Side-chain replacements in a nanobody against a hexapeptide-repeat transferase

A surface of short strands and loops, with charged groups lying beside hydrophobic ones, is awkward to bind: covering it displaces water, and polar groups buried along the way need new partners. The transferase hexapeptide (six repeat-containing protein) of Okibacterium fritillariae poses this problem to a nanobody. All structures and binding effects described here are computational predictions, not measurements.

Target sequence: MTLWIRAWGGNVGAGLTVERGATLRHPPSSGWDIGTAVYLGRNCILDIQPGAVLAIGSRTKIMHFVVIGAETRIEIGEDVQISEFSSVRDANHVIDSPVVIAKSGMKSSAISIGNDVWVGRGSAVLSGAKIESGAVVGANSVVNKGVDSDSIVAGAPARLLRKRQNR

Starting nanobody: QVQLVESGGGLVQVGGSLRLSCVVSGSTFDRRPFGWYRQAPGKRREMVADITVLGLANYAGSVKGRFTISRDNAKKTSYLQMNNVKPEDTGVYYCRLRFSRDYWGQGTQVTVSS

Co-folded model of the target and the binder:
């Protein structure tokens, strides 16, 4: 995986771990910047469009069956955990048009996830989400807005439960 | 290849302000997060602030509310605005360019005097 990413102009630090079944939907590009000791779990899908940017900070773990879909830009910081079966996608179908949704095209807005973030299993991080450092997203949540630093949020749509303490 | 140059360090009085700059050269991947770190004598290097390409900033608790990190992607430059400085802010300040490989500047000295 590391040599493959670099062969297509991507940047990857040492210690990339890739479990069996990980899939790249498109070739890597010079827009890929992956830190050291990054982990990609079983059957993860990286659906990164040509010309899109994928940035993943060091020691970040993308757990099993996670889908990352980038039309423009997805940034994920250091020491992040994206738990099993979660989705991070920066694009949606256009729905307010006179044609069927499948033919209406896509609308994208970059996603930014800070450092020391935990995205609970089965959660969806939607187009334009900005999750600040230290945030926690509860299991099976939908994040469609900004999440402030050190906040614990949950639900669909995600709402603030409380702040982390002793930070 | 890739070089980071800090500037703007010097002597500043307690309660004063100082602005540090970090210019990146030689990088074709200048869209990486910037970080600012500092090291006081006898202490380990600690994170002060970092900022993503999209402008998402993160701060150490000891500087939150007093320091502001920013970036100018066109100039490949990061700034650290230090306000209401304290003696504890004395040290060598380093900028860091992250991800696939760590790049560090040589550092700039900040000395806070009473």
């Amino acid at each position: 995986m590391t040599l493959w990413i670099r062969a297509w102009g991507g940047n990857v630090g040492a210690g990339l771990t890739v479990e069996r079944g990980a899939t790249l939907r498109h070739p890597p590009s010079s827009g890929w910047d992956i830190g050291t000791a990054v982990y990609l779990g079983r059957n993860c899908i990286l659906d990164i469009q040509p010309g899109a940017v994928l940035a993943i900070g060091s020691r970040t773990k993308i757990m099993h069956f996670v889908v990352i879909g980038a039309e423009t830009r997805i940034e994920i910081g250091e020491d992040v955990q994206i738990s099993e079966f979660s989705s991070v996608r920066d694009a949606n179908h256009v729905i307010d048009s006179p044609v069927v949704i499948a033919k209406s095209g896509m609308k994208s807005s970059a996603i930014s996830i800070g450092n020391d973030v935990w995205v609970g299993r089965g959660s969806a991080v939607l187009s334009g989400a900005k999750i600040e450092s230290g945030a926690v997203v509860g299991a099976n949540s939908v994040v469609n807005k900004g999440v402030d630093s050190d906040s614990i949020v949950a639900g669909a749509p995600a709402r603030l439960l409380r702040k982390r303490q002793n930070r | 290849q890739v070089q980071l140059v800090e500037s703007g360090g010097g002597l500043v009085q307690v309660g004063g302000s100082l602005r540090l700059s970090c210019v990146v050269s030689g990088s074709t991947f200048d869209r990486r997060p910037f970080g600012w770190y500092r090291q006081a004598p006898g202490k380990r290097r600690e994170m002060v602030a970092d900022i993503t390409v999209l402008g998402l900033a993160n701060y150490a608790g000891s500087v939150k509310g007093r320091f502001t990190i920013s970036r100018d992607n066109a100039k490949k430059t990061s700034y650290l605005q230090m306000n209401n400085v304290k003696p504890e802010d004395t040290g060598v300040y380093y900028c860091r360019l992250r991800f696939s490989r760590d790049y560090w500047g040589q550092g700039t000295q900040v000395t806070v005097s009473s």

Residues are numbered sequentially along each chain, not by an antibody scheme. Replacements are always in the binder, whose starting form has no reliably modelled position on the target.

The first trial makes Asp50→Val in CDR2, and of the two designs the original is predicted to bind better. A carboxylate gives way to a hydrophobic branch, but neither design docks convincingly, so contacts cannot explain the difference.

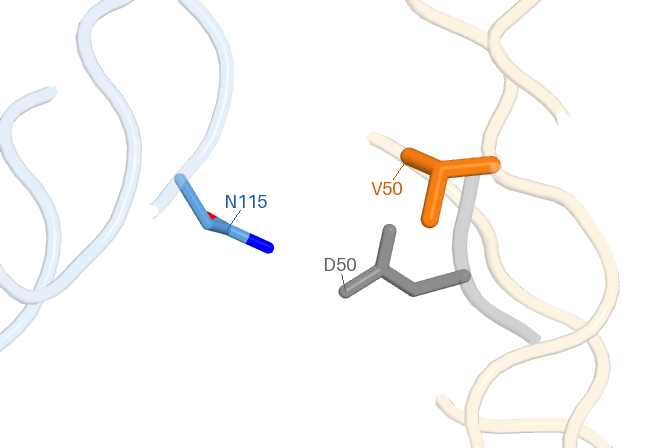
Asp50→Val near target Asn115, with the old side chain gray, the new one orange and target residues blue. The close-ups each come from a single predicted structure, whose polar contacts are dashed; only those that persist from model to model count as bonds in the text.

Leu56→Ile in CDR2, together with Arg96→Glu in CDR3, renders the binder less potent in the prediction. Placement remains uncertain, and the effect of the altered branching cannot be separated from that of the charge reversal.

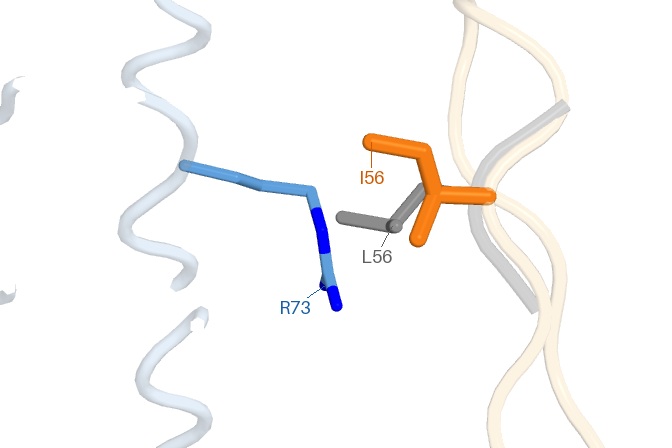
Leu56→Ile near target Arg73, with the old binder laid onto the new pose.

When Leu54→Val is introduced in CDR2, the computed complex is weaker. Valine is shorter, but with no dependable pose the loss cannot be traced to a contact. The starting sequence is still the best design so far.

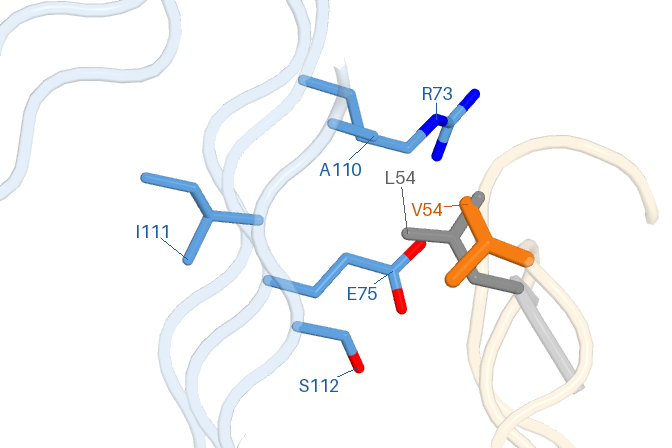
Leu54→Val near target Arg73, Glu75 and Ser112.

Between that sequence and its Thr52→Met variant, the variant is predicted to be the better binder by far. A credible pose now emerges, with the CDR2 methionine lying against target Glu75 and Ile76. Its long, flexible, nonpolar side chain probably reaches surface that threonine cannot. Met52 is carried forward.

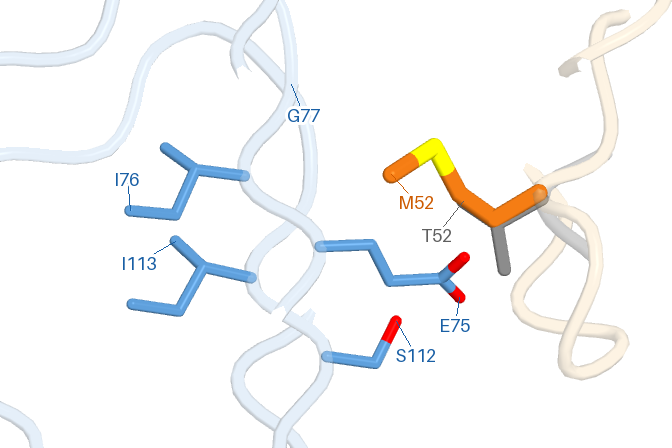
Thr52→Met with target Glu75, Ile76 and Ile113.

Leu56→Phe makes the binder much less potent as modelled. Leucine rests against target Ser112, Ile113 and Glu132, whereas the ring meets only Lys130. Binder Arg96 gains a salt bridge to target Glu78, but neighboring Met52 and Leu54 both lose packing, suggesting that the bulk unseats CDR2.

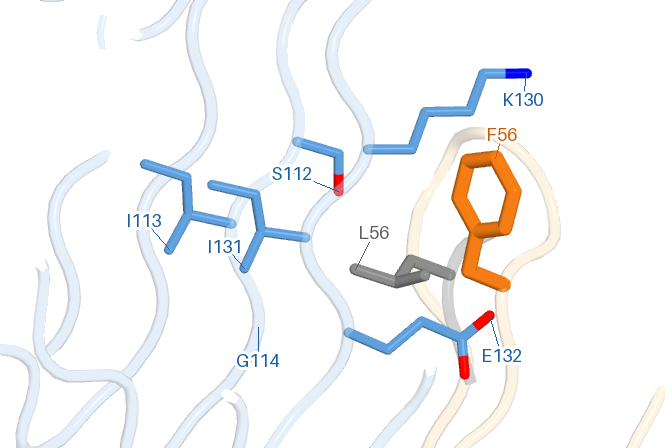
Leu56→Phe with target Ser112, Ile113, Lys130 and Glu132.

With Val53→Ile and Asn58→Leu introduced in CDR2, the predicted complex is far weaker. Position 53 keeps its backbone hydrogen bond to target Glu75 but leaves Arg73. Leu58 touches target Asn115, yet its hydrocarbon side chain cannot replace the asparagine's hydrogen bond to Ser133. Either replacement could be responsible.

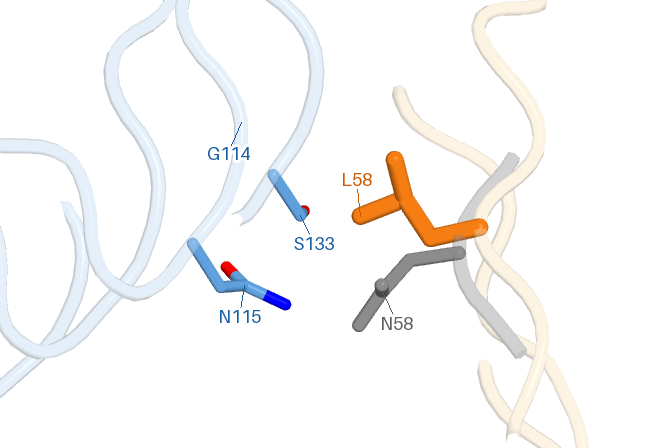
Asn58→Leu with target Asn115 and Ser133.

Set against the Leu54→Pro variant, the best design so far is expected to bind far better. Leu54 contacts target Arg73, Glu75 and Ala110 and makes a backbone hydrogen bond to Glu75; with proline, no reliable pose survives. Proline lacks a backbone NH and restricts the loop's shape, either of which could disrupt this pairing.

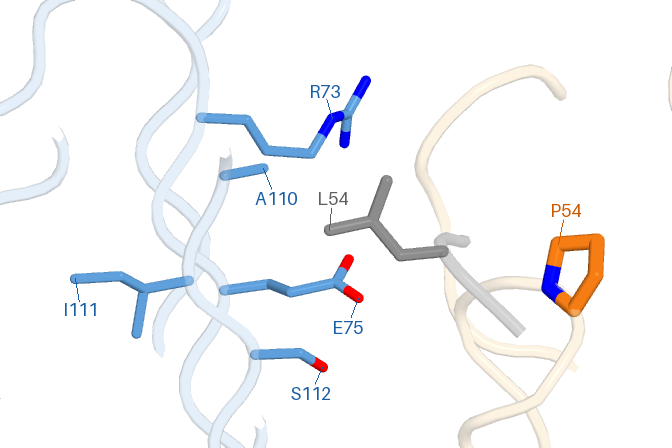
Leu54→Pro near target Arg73, Glu75 and Ala110, with the variant laid onto the earlier design's pose.

Phe99→Asn in CDR3 renders the binder more potent by prediction. Phenylalanine makes a backbone hydrogen bond to target Asp33 and spreads over Ala55, Ile56, Gly57, Gly77 and Glu78. Asparagine engages only Asp33, by contact and hydrogen bonding, and an amide plausibly suits that acidic neighbor better. Binder Asn58 loses its bond to Ser133, while Arg96 gains a salt bridge to target Glu78 and Arg98 a hydrogen bond to Asn115. Asn99 is retained alongside Met52.

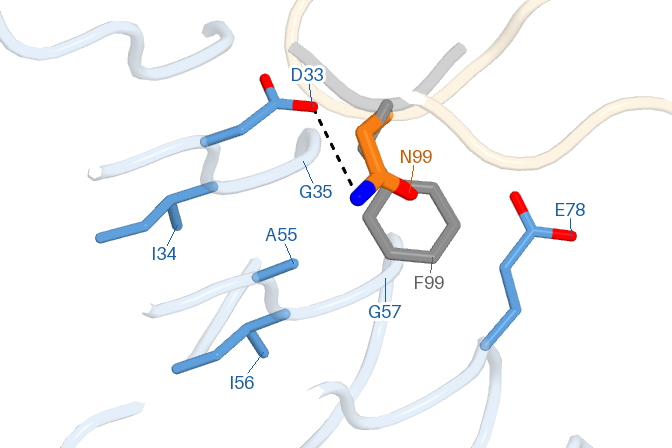
Phe99→Asn with target Asp33, Ala55, Ile56 and Gly57.

When Leu56→Tyr is introduced, the modelled complex is weaker. Tyrosine keeps target Ser112 but exchanges Glu132 for Lys130, and binder Leu54 again loses its packing against Glu75. An aromatic ring seems too large here, with or without a hydroxyl.

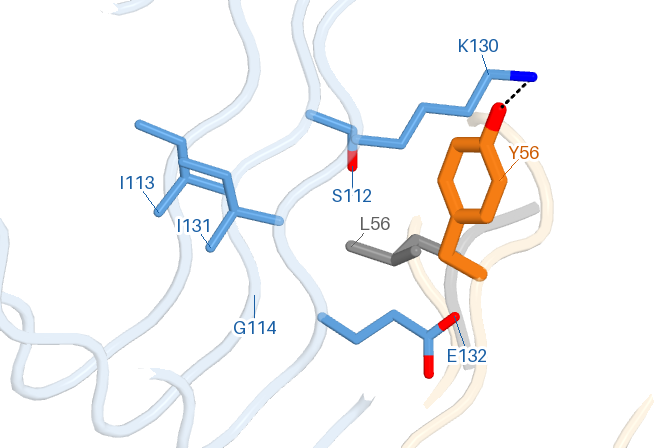
Leu56→Tyr with target Ser112, Lys130 and Glu132.

The next trial pairs Met52→Thr with Arg98→Tyr in CDR3, and the best design so far is predicted to be much the better binder. Threonine forms hydrogen bonds to target Glu75 and Ser112 but no longer reaches Ile76. Tyrosine stays against Glu78 without the arginine's bond to Asn115, and binder Asn99 loses its bond to Asp33. The result agrees with the earlier gain from methionine, although Tyr98 may share the blame.

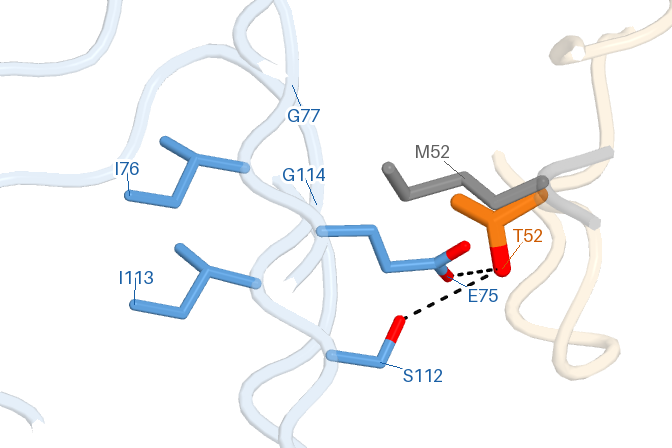
Met52→Thr with target Glu75, Ile76 and Ser112.

Asn99→Ile leaves the binder far less potent in the calculation. Isoleucine only grazes target Asp33 and offers no hydrogen bond in place of the asparagine's. Binder Ser100 also loses its bonds to Asp33, and Arg98 its bond to Asn115, so the branched hydrophobe appears to disturb a wider polar network.

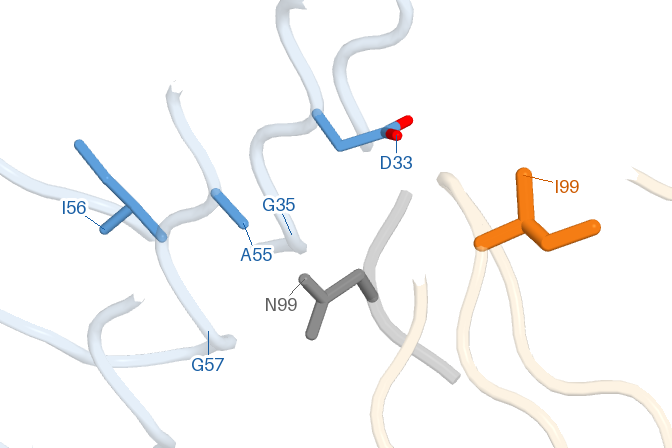
Asn99→Ile with target Asp33, Ala55 and Gly57.

When Ala57→Thr and Asn58→Asp are introduced in CDR2, the predicted complex is tighter. Ala57 has no consistent contact, whereas Thr57 bonds through its backbone to target Ser133. Asp58 keeps the asparagine's contact with Ser133 and adds a hydrogen bond to Asn115 and a salt bridge to Arg167. Binder Met52 extends to target Gly77 and Ile113. These gains apparently outweigh the loss of the Val53 backbone bond and the approach of framework Lys64 to the like-charged target Arg167. Both replacements are kept, with their separate contributions unresolved.

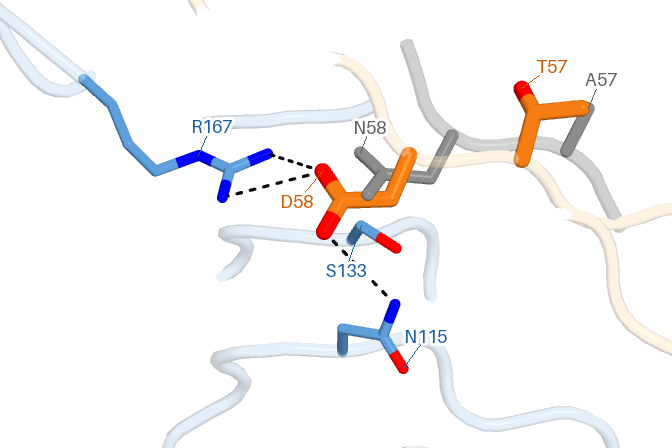
Ala57→Thr and Asn58→Asp with target Asn115, Ser133 and Arg167.

Of this design and its Asn99→Phe variant, the one with asparagine is expected to bind better. The ring again covers target Ala55, Ile56 and Gly57 and leaves only a backbone bond to Asp33, while binder Thr57 loses its bond to Ser133. Broader contact here seems worth less than a polar side chain.

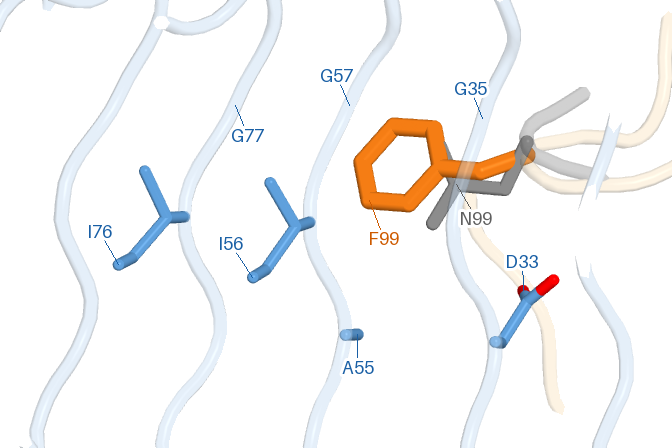
Asn99→Phe with target Asp33, Ala55, Ile56 and Gly57.

Leu56→Lys lowers the binder's predicted potency. Lysine forms a salt bridge with target Glu132, but abandons Ser112 and Ile113 and lies against the positively charged Lys130. Binder Met52, Leu54 and Thr57 each lose a contact, and the new ion pair apparently does not repay the poorer fit.

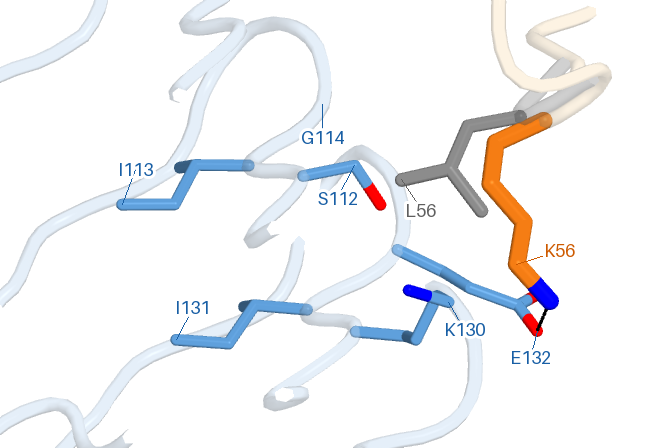
Leu56→Lys with target Ser112, Ile113, Lys130 and Glu132.

When Arg32→Lys is introduced in CDR1, the computed complex is essentially no different. Either cation forms a salt bridge with target Asp33. Binder Asn99 loses its hydrogen bond to Asp33 at no evident cost, so that bond alone may not explain the preference for asparagine. Arg32 stays.

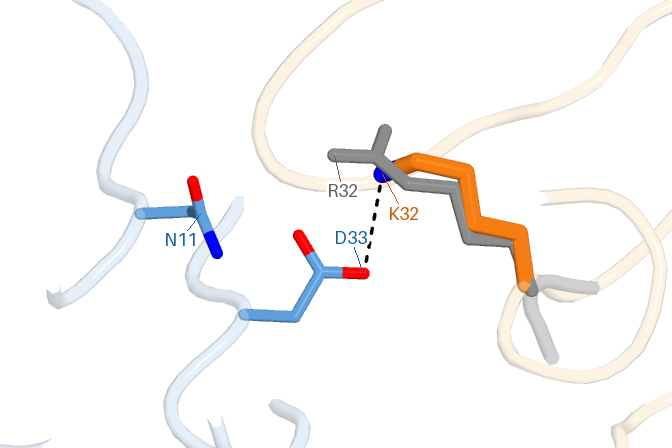
Arg32→Lys with target Asn11 and Asp33.

Between the best design so far and a variant with Val53→Gly and Leu56→Val, neither is predicted to be clearly the better binder. Glycine gives up target Arg73 but restores the backbone bond to Glu75. Val56 keeps Glu132 and trades Ser112 and Ile113 for Lys130, so that shift is not always costly. Smaller residues seem tolerated, although the two effects could offset each other. The pair is not adopted.

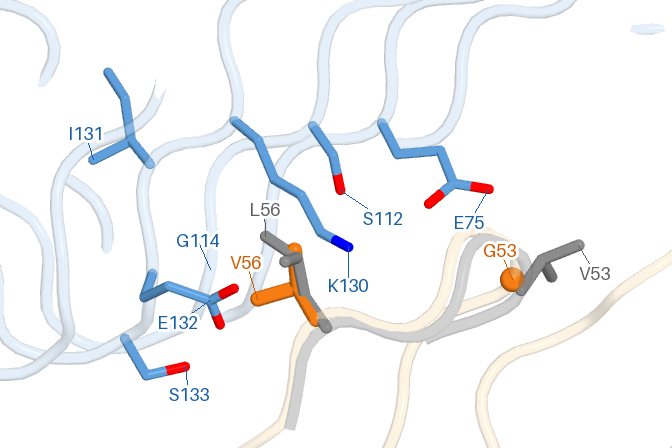
Val53→Gly and Leu56→Val with target Glu75, Ser112, Lys130 and Glu132.

Asp58→Val renders the binder less potent as modelled. Valine still touches target Ser133 but forfeits the hydrogen bond to Asn115 and the salt bridge to Arg167. Binder Thr57 also loses its bond to Ser133, and Lys64 its salt bridge to target Asp150. This supports a role for the carboxylate in the earlier paired gain.

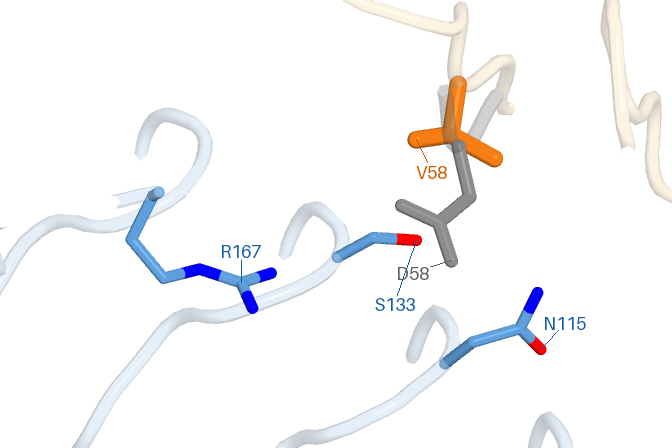
Asp58→Val with target Asn115, Ser133 and Arg167.

The best design overall carries Thr52→Met, Ala57→Thr, Asn58→Asp and Phe99→Asn. It is predicted to bind far better than the starting nanobody, through a confidently modelled interface.

Final sequence: QVQLVESGGGLVQVGGSLRLSCVVSGSTFDRRPFGWYRQAPGKRREMVADIMVLGLTDYAGSVKGRFTISRDNAKKTSYLQMNNVKPEDTGVYYCRLRNSRDYWGQGTQVTVSS

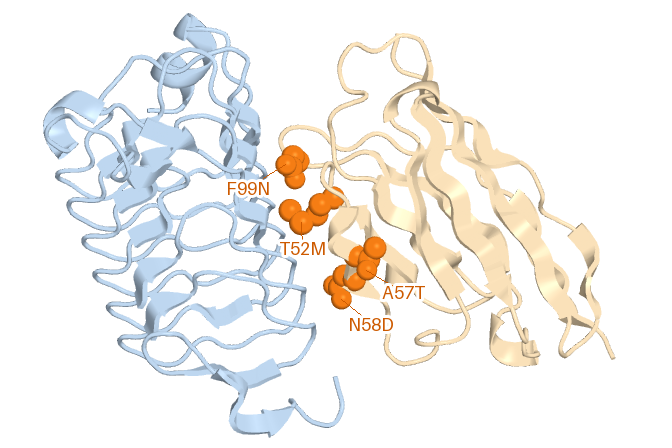
The whole final complex, with the target pale blue, the binder pale orange and side chains that differ from the start as orange spheres.

The predictions favor a CDR2 with a nonpolar core and a polar edge. Binder position 52 suits a long, flexible hydrophobe reaching target Ile76 and Ile113. Leucine serves at 54, with its backbone bonded to target Glu75, and at 56, beside Ser112, Ile113 and Glu132. An acid at 58, accompanied by Thr57, complements target Asn115, Ser133 and Arg167, and binder Asp50 also bonds to Asn115.

Around target Asp33, the predictions favor a small amide at binder position 99, supported by Ser100 and either arginine or lysine at 32. Binder Arg96 and Arg98 meet target Glu78, though neither is tested alone. The choices to avoid, on these calculations, are proline at 54, aromatic rings or lysine at 56, and hydrophobic side chains at 58 or 99.